Thymidylate kinase is the enzyme that phosphorylates dTMP to dTDP on the way to DNA synthesis. The site considered here is built mostly from helices and loops, and mixes many charged side chains with a few aliphatic and aromatic ones.

The target sequence is: MSSGTGLFVTFEGGEGAGKSTQIRRLAESLRANGYDVLLTREPGGSSGAEAVRHVLLSGAAEAFGTRMEAILFAAARNDHVEEVIRPALAAQTVVLCDRFMDSSRVYQGVTGNLEAEFIETLQRVAVNGIVPDCTLILDLPATAGLERARRRGATADLGPDRYEKEELQTHEKRREAFLDIAAREPERCHVIDAMQAEETIATAIFAVVEHHLLPRETPTTAAGDAENRAEAAHE

The starting nanobody is: QLQLVESGGGLVQAGGSMRLSCAASRNIGRLVVGWHRQAPGKQRELVAKIFNEDTSYADSVKGRFTISRDNTKNTVYLQMNSLKVEDTAVYYCAARDEQLEEEYWGQGTQVTVSS

The predicted pose of the binder on its target:
Amino acid sequence: MSSGTGLFVTFEGGEGAGKSTQIRRLAESLRANGYDVLLTREPGGSSGAEAVRHVLLSGAAEAFGTRMEAILFAAARNDHVEEVIRPALAAQTVVLCDRFMDSSRVYQGVTGNLEAEFIETLQRVAVNGIVPDCTLILDLPATAGLERARRRGATADLGPDRYEKEELQTHEKRREAFLDIAAREPERCHVIDAMQAEETIATAIFAVVEHHLLPRETPTTAAGDAENRAEAAHE
Amino acid sequence: QLQLVESGGGLVQAGGSMRLSCAASRNIGRLVVGWHRQAPGKQRELVAKIFNEDTSYADSVKGRFTISRDNTKNTVYLQMNSLKVEDTAVYYCAARDEQLEEEYWGQGTQVTVSS
């Protein structure tokens, strides 16, 4: 761990992209290299966020529309940030989070048809100054993602008509939305080709994250800056 | 958590009709809901699913089965017409939340089609 704050890493991508596998592999690699690592996911990860997840799973928010759903995801995110993520970063932990603000941009914004400005305002409030240092977007064609999602957990029954036109179009639209985010924020976002072998993907991810862990220029200021940032974070 | 309870199964003659119901313990409006079946000695297969207003069917049941939902009753139906002996299976209702990546399965209901 470098001196100063921890590192906030998020994993994004469509269903079937292999996020949970790659998060576990990255955690193992980082721990083997001496880093403290916290694994978490959204919505959830804190007691308040888990309560909101329960409401989302109940379907109650759907009765009030996609705007209410987007607000509830943001509320869960804010609690997760303040109760879990911010304290972990202040303790110089590497936080690996399965989904974060970019999922709201894609699922509630693009395919949920909410205005981009509304979604951006919600994320700004929810994250409250905590933005991922590194976002790994695991990218693969929608057909591959749908097929992999059906295999997870149990043997899927796959027929030739498994992929209807509108389902495939929705997943491809989400894929494109994640890639658009990466294009707009290239310093934070790193697109990883998820069609590769698991070990190849894991190696690429570790290389990206390791780059973010290395001090850039001023190691002598890190201790002083970390103390000032920690005091500010607690206010 | 979400509970799914299937009903409506039983014994039916070939060429007959049957309607299965899947009652959910709570709102299912944003879920992908499907009917799967598993015949003796076979792998489980998806036969129909519904997502928003989109429906899809396996080739083996297309034109004979219709999936529908009633969100006010938190219920998904499978109308099965022109039943064949090869439709004999345990039918399972399943639901998936795509963003939350959660999956839910019912216990299944037996459908037996006799010749």

Numbering is sequential along each chain and follows no antibody scheme. All structures and binding changes are computed predictions, with nothing measured. Each variant is made from, and compared with, the best design so far, called the reference.

With Lys49→Tyr in CDR2, the binder may well bind the target more avidly. The starting design cannot be placed reliably on the kinase, whereas this one settles with Tyr49 against target Arg150 and Glu167, hydrogen bonding to the glutamate. A neutral ring with a polar tip plausibly suits neighbours of opposite charge. This variant becomes the reference.

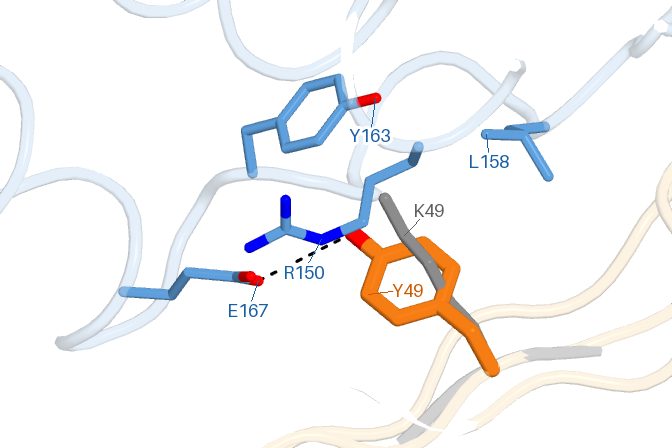
Lys49→Tyr near target Arg150, Leu158, Tyr163 and Glu167, with the old binder overlaid on the new pose, the old side chain gray, the new one orange and target residues blue. The close-ups each come from a single predicted structure, whose polar contacts are dashed; a bond that most other predictions lack is treated as absent in the text.

Relative to the reference, Leu100→Val with Glu103→Tyr in CDR3 is predicted to give a roughly equivalent binder. Val100 still touches target Pro43 and Leu57 and picks up Phe73, but gives up the leucine's contacts with Arg53. Tyr103 rests on target Arg152 without the former salt bridge. The pose shifts, and gains such as a salt bridge from binder Arg96 to target Glu167 may offset the losses. Neither substitution is kept.

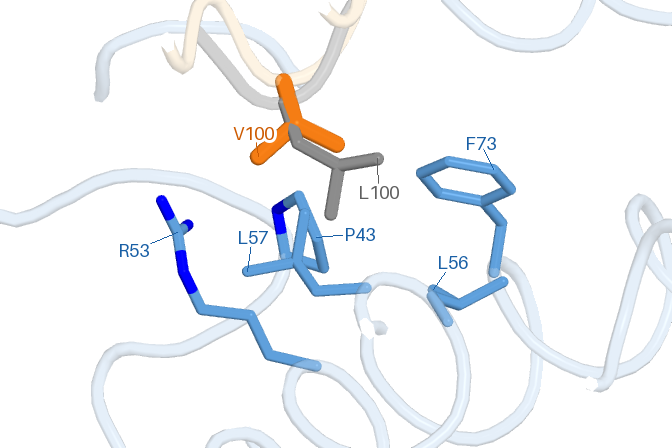
Leu100→Val among target Pro43, Arg53, Leu56, Leu57 and Phe73.

Next to the reference, the Arg30→Ala variant is expected to bind far worse. In CDR1, Arg30 lies against target Glu62 and forms salt bridges with it and Glu69. Alanine offers neither reach nor charge, and no dependable pose remains, suggesting that this acidic patch helps to anchor the binder.

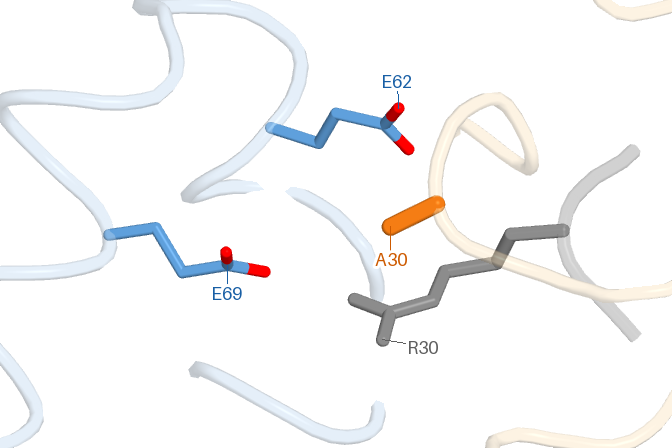
Arg30→Ala beside target Glu62 and Glu69.

There is reason to expect that Ser56→Asn in CDR2, together with Glu101→Gln in CDR3, makes binding stronger. Binder Glu101 pairs with target Lys19 and Arg99, but also brings its negative charge close to Asp98. Gln101 hydrogen bonds to Lys19 and Asp98 and lies against Arg99, so the amide appears to turn a repulsive neighbour into a partner. Binder position 56 only grazes the target with either residue. That points to the glutamine, though no variant separates their effects. Both substitutions enter the reference.

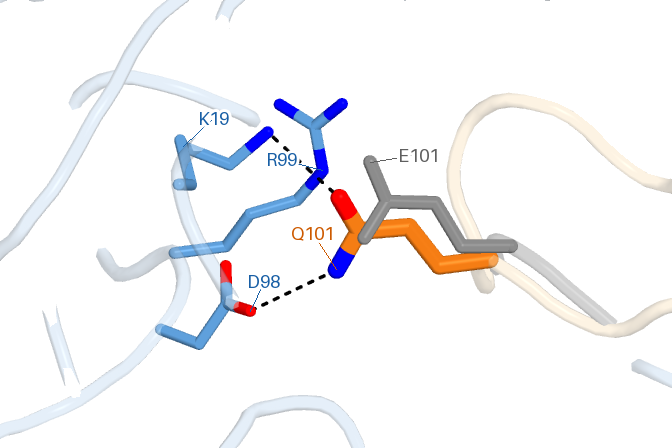
Glu101→Gln with target Lys19, Asp98 and Arg99.

Arg30→Met probably impairs binding, as modelled. Methionine preserves the packing and backbone hydrogen bond with target Glu62, but cannot form the salt bridge to Glu69. The penalty is milder than with alanine, which suggests that side-chain length and positive charge each contribute. Arg30 stays.

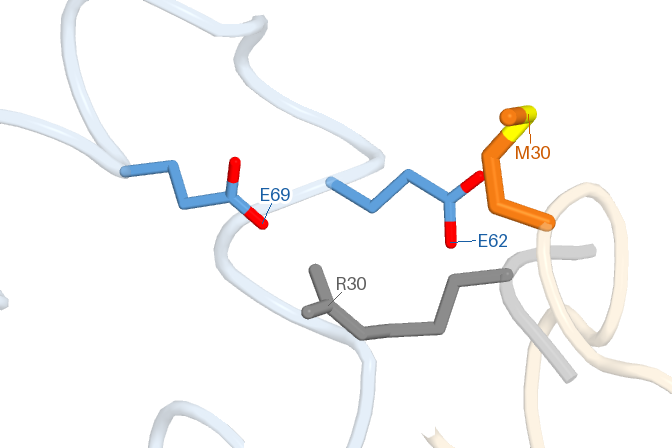
Arg30→Met beside target Glu62 and Glu69.

For Asp54→Tyr in CDR2, the computed verdict is about neutral for binding. The aspartate sits against target Lys165 and Glu166 and hydrogen bonds to the backbone of Glu166 and Glu167. Tyrosine spreads over Glu164, Glu166 and Glu167, with a hydrogen bond to Glu166. One way of holding this acidic stretch seems as good as the other, and the reference is unchanged.

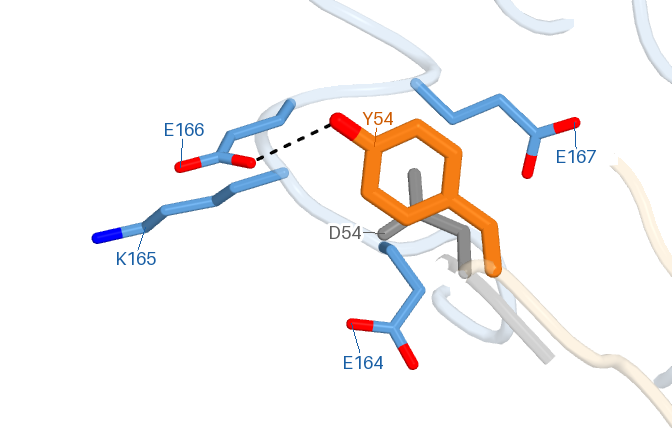
Asp54→Tyr along target Glu164, Lys165, Glu166 and Glu167.

With Glu102→Trp in CDR3, the binder is predicted to bind much as before. Glu102 contacts target Leu57 and makes a salt bridge with Arg53, while the tryptophan merely brushes target Arg150 in a different pose. These contacts do not explain the even result, and it is no evidence that tryptophan fits the original arrangement. The glutamate is retained.

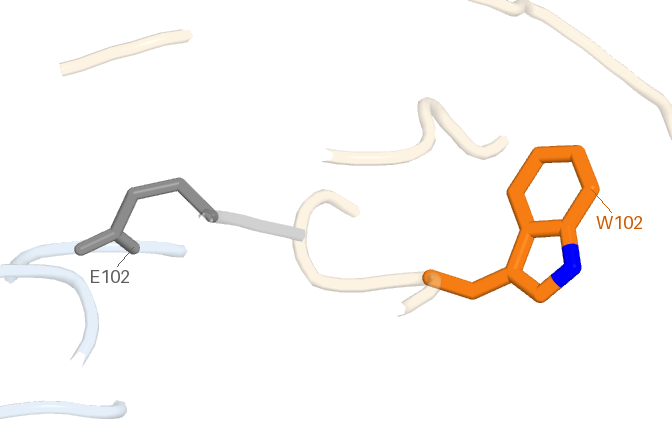
Glu102→Trp, with the old binder overlaid on the new pose and no target residue near enough to draw.

Relative to the reference, Tyr49→Lys makes the nanobody a poorer binder in the prediction. The restored lysine gains a salt bridge to target Glu167, but loses the ring's packing and sets a positive charge near target Arg150. Binder Leu46 also loses touch with that arginine. Satisfying the glutamate apparently does not make up for these costs, so Tyr49 remains.

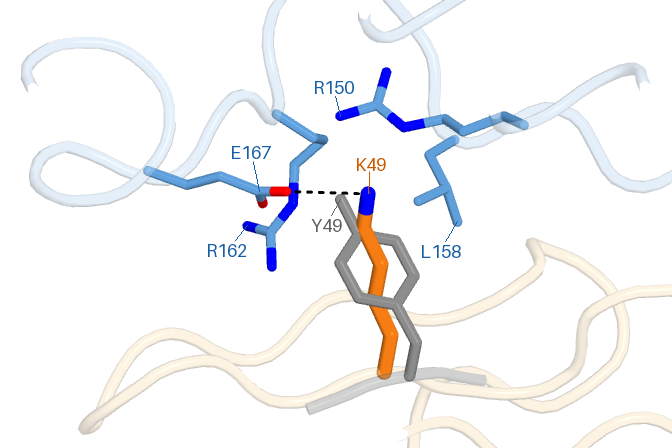
Tyr49→Lys among target Arg150, Leu158, Arg162 and Glu167.

Next to the reference, the variant combining Asn27→Tyr in CDR1 and Ala58→Ser in CDR2 is expected to bind worse. Both original residues are peripheral, Asn27 near target Gly59 and Glu62, and Ala58 near target Asp157 and Leu158. Tyr27 now leans on Glu62, Ser58 only skims target Arg162, and binder Leu46 comes away from target Arg150. The local contacts offer little explanation, and neither substitution can be singled out. Both are dropped.

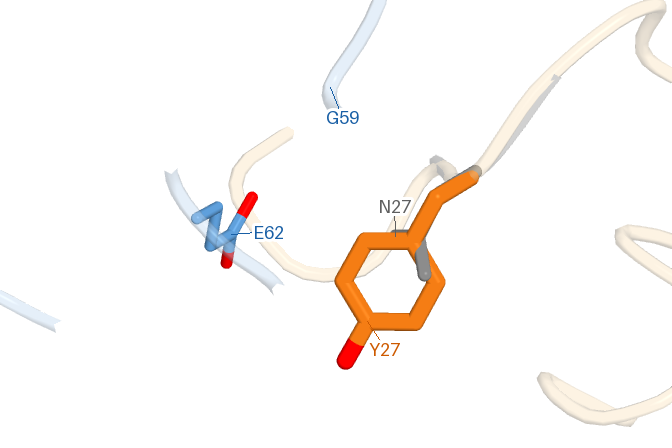
Asn27→Tyr near target Gly59 and Glu62.

There is reason to expect that Val32→Lys in CDR1, with Tyr49→Phe in CDR2, makes binding weaker. In the reference, Val32 and Tyr49 both press against target Arg150. In the shifted pose neither replacement does: Lys32 hardly reaches target Tyr163 and Glu167, and Phe49 rests on Tyr163, lacking the hydroxyl that bonded to Glu167. Binder Arg30 also loses its packing against target Glu62. The added charge, the missing hydroxyl or both could be responsible, and the pair is discarded.

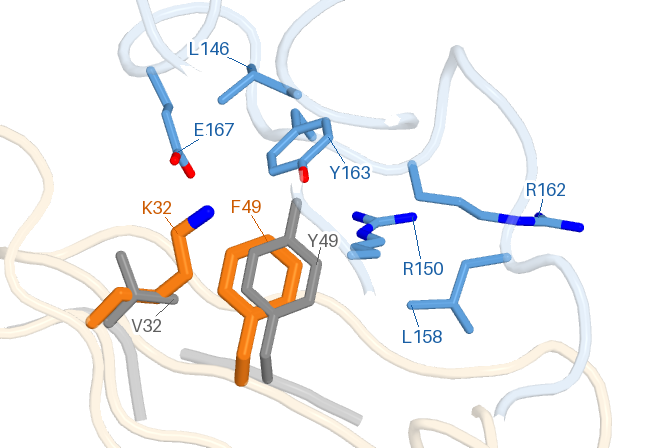
Tyr49→Phe and Val32→Lys with target Leu146, Arg150, Leu158, Arg162, Tyr163 and Glu167.

Gly29→Lys in CDR1 makes essentially no difference to predicted binding. Either residue has only a glancing contact with target Glu62. An opposite charge nearby does not guarantee a salt bridge, and this lysine presumably stays mostly in solvent. The reference keeps its glycine.

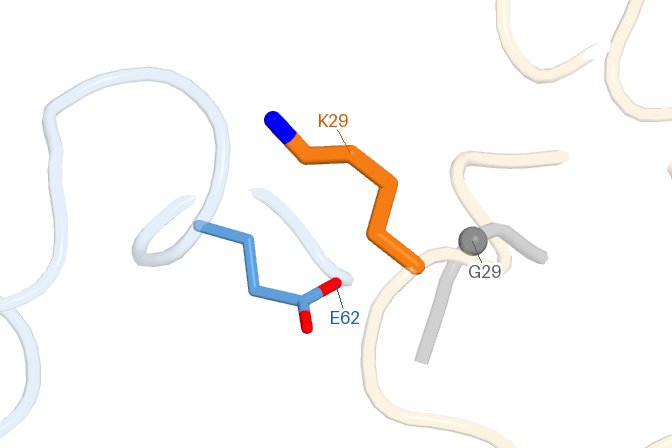
Gly29→Lys near target Glu62.

For Phe51→Leu in CDR2 with Leu100→Lys in CDR3, the computed verdict is strongly destabilizing for binding. Phe51 lies against target Glu167, while Leu100 nestles among target Pro43, Arg53, Leu56, Leu57 and Phe73. The variant has no reliable placement and is set aside. Burying a lysine in a largely hydrophobic pocket beside an arginine is a likely cause, but losing the aromatic ring at binder position 51 may also matter.

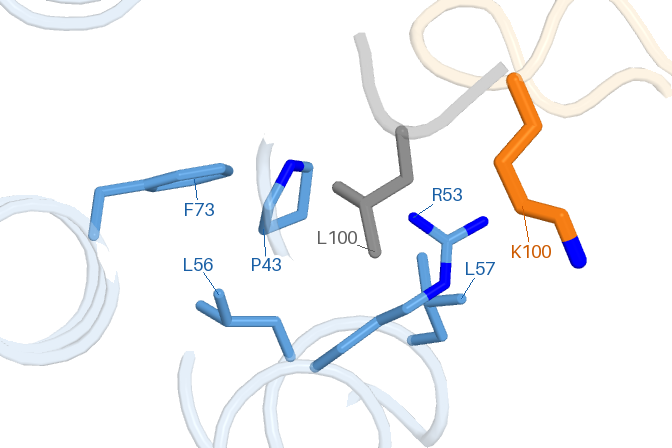
Leu100→Lys among target Pro43, Arg53, Leu56, Leu57 and Phe73.

With Glu98→Trp in CDR3, the binder is expected to bind far less avidly. Glu98 forms a salt bridge with target Arg174 and a hydrogen bond with His171, although it sits close to the like charge of target Glu15. Tryptophan removes that repulsion, yet no convincing pose survives. The carboxylate's partners probably outweigh its acidic neighbour, and the indole may also be too bulky. Glu98 stays.

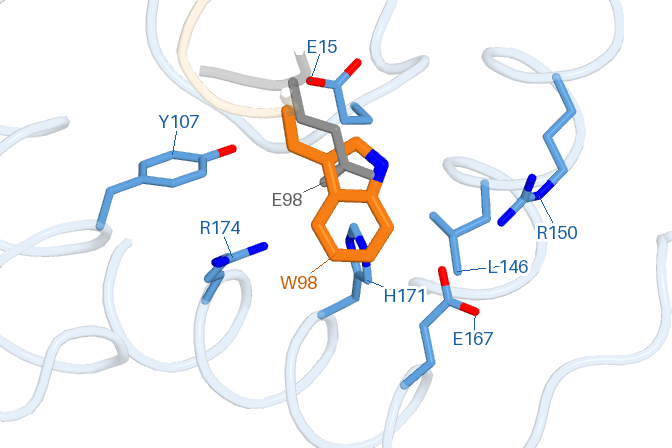
Glu98→Trp with target residues including Glu15, Arg150, His171 and Arg174.

Relative to the reference, Arg96→Tyr in CDR3 is predicted to give a poorer binder. Arg96 contacts target Glu15 and Arg152, forming a salt bridge with the glutamate. Tyrosine touches the same residues and hydrogen bonds to each, but these neutral interactions seem not to replace the ion pair. The arginine is kept.

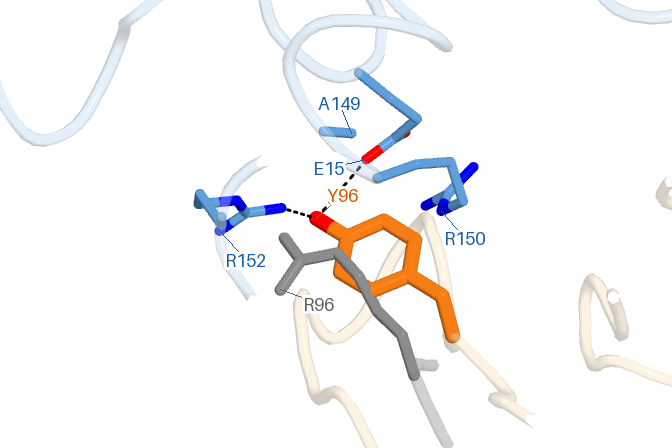
Arg96→Tyr beside target Glu15, Ala149, Arg150 and Arg152.

Next to the reference, the Asp97→Leu variant is modelled as binding far better. This CDR3 aspartate has no consistent contact with the kinase, whereas leucine packs against target Leu57, which binder Leu100 and Glu102 also touch. Exchanging an unengaged charge for a nonpolar side chain plausibly extends the hydrophobic part of the interface. Elsewhere, binder Asn27 gains a hydrogen bond to target Glu62 and binder Leu46 reaches target Arg151, though binder Asp54 comes close to the like charge of target Glu167. This variant becomes the reference.

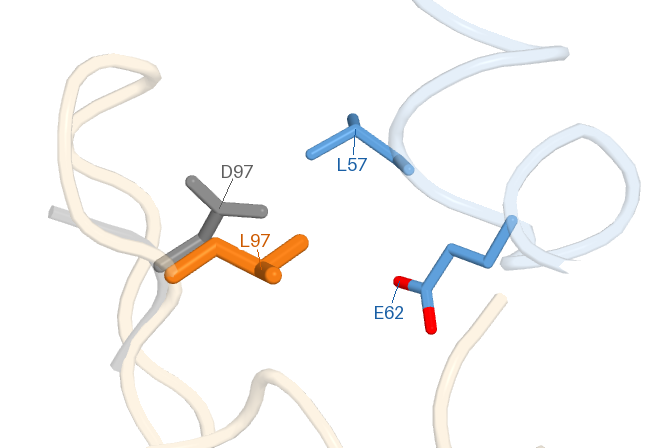
Asp97→Leu with target Leu57 and Glu62.

There is reason to expect that Ala58→Tyr in CDR2, with Gln99→Leu in CDR3, makes binding much weaker. Binder Gln99 lies against target Phe73 and Tyr107, hydrogen bonds to Gln108, and uses its backbone to bond with target Glu15 and Arg99. Leucine keeps the aromatic contacts but none of those bonds. Tyr58 makes firmer contact with target Leu158 than alanine does, while binder Leu46 loses its backbone pairing with nearby target Thr155. Either disturbance could account for the decline, and neither substitution is kept.

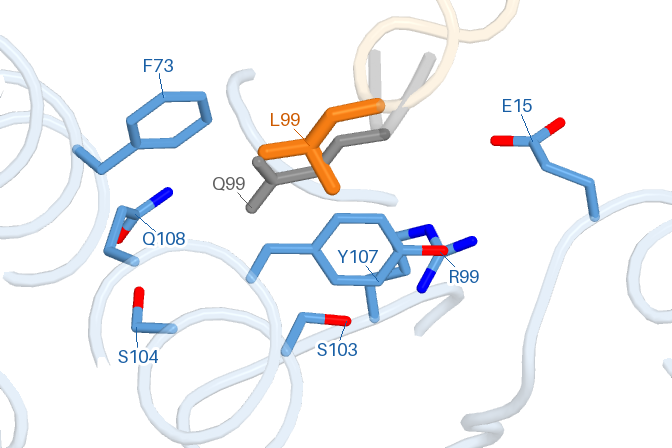
Gln99→Leu among target residues including Glu15, Phe73, Arg99, Tyr107 and Gln108.

Asp54→Arg in CDR2 with Glu98→Ser in CDR3 is predicted to impair binding severely. In the reference, Asp54 hydrogen bonds to the backbone of target Glu167, and Glu98 engages target Arg150, His171 and Arg174. The variant cannot be positioned with confidence and is dropped. A short, neutral serine would forfeit the salt bridges, consistent with the earlier loss on replacing Glu98, but the arginine's share is unknown.

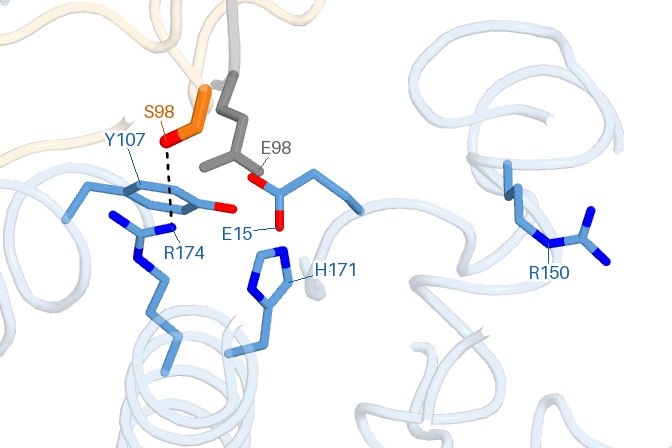
Glu98→Ser with target Glu15, Tyr107, Arg150, His171 and Arg174.

The best design overall carries Lys49→Tyr, Ser56→Asn, Asp97→Leu and Glu101→Gln. It has a confidently modelled interface and is predicted to bind far better than the starting nanobody.

Its sequence is: QLQLVESGGGLVQAGGSMRLSCAASRNIGRLVVGWHRQAPGKQRELVAYIFNEDTNYADSVKGRFTISRDNTKNTVYLQMNSLKVEDTAVYYCAARLEQLQEEYWGQGTQVTVSS

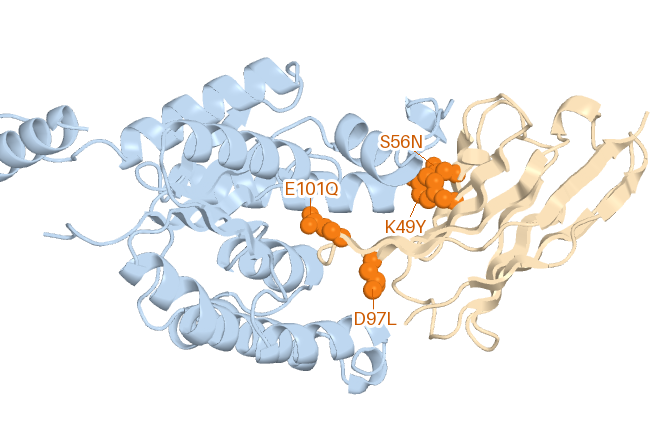
The whole final complex, with the target pale blue, the binder pale orange and the side chains that differ from the start as orange spheres.

Against this target, the predictions favor a CDR3 whose chemistry matches the site residue by residue. Binder positions 97 and 100 suit aliphatic side chains, with Leu97 on target Leu57 and Leu100 in the pocket lined by Pro43, Leu57 and Phe73. Positions 99 and 101 appear to suit neutral amides, reaching target Gln108 and the Lys19, Asp98 and Arg99 cluster respectively, though each was changed only alongside another substitution. Charge is favored where it has a partner: binder Arg96 with target Glu15, and binder Glu98 with target Arg150 and Arg174.

Outside CDR3, they favor arginine at binder position 30 for target Glu62 and Glu69, and tyrosine at 49 to lie on target Arg150 while bonding to Glu167. Binder Val32 and framework Leu46 add packing around that same arginine. Positions 29 and 54 tolerate lysine and tyrosine respectively, without gain. The predictions argue against removing the charges at binder positions 30, 96 and 98 or placing lysine beside target Arg150. With less certainty, they also argue against putting a charge at position 100 or trading the hydrogen bonds of Gln99 for hydrophobic contact alone.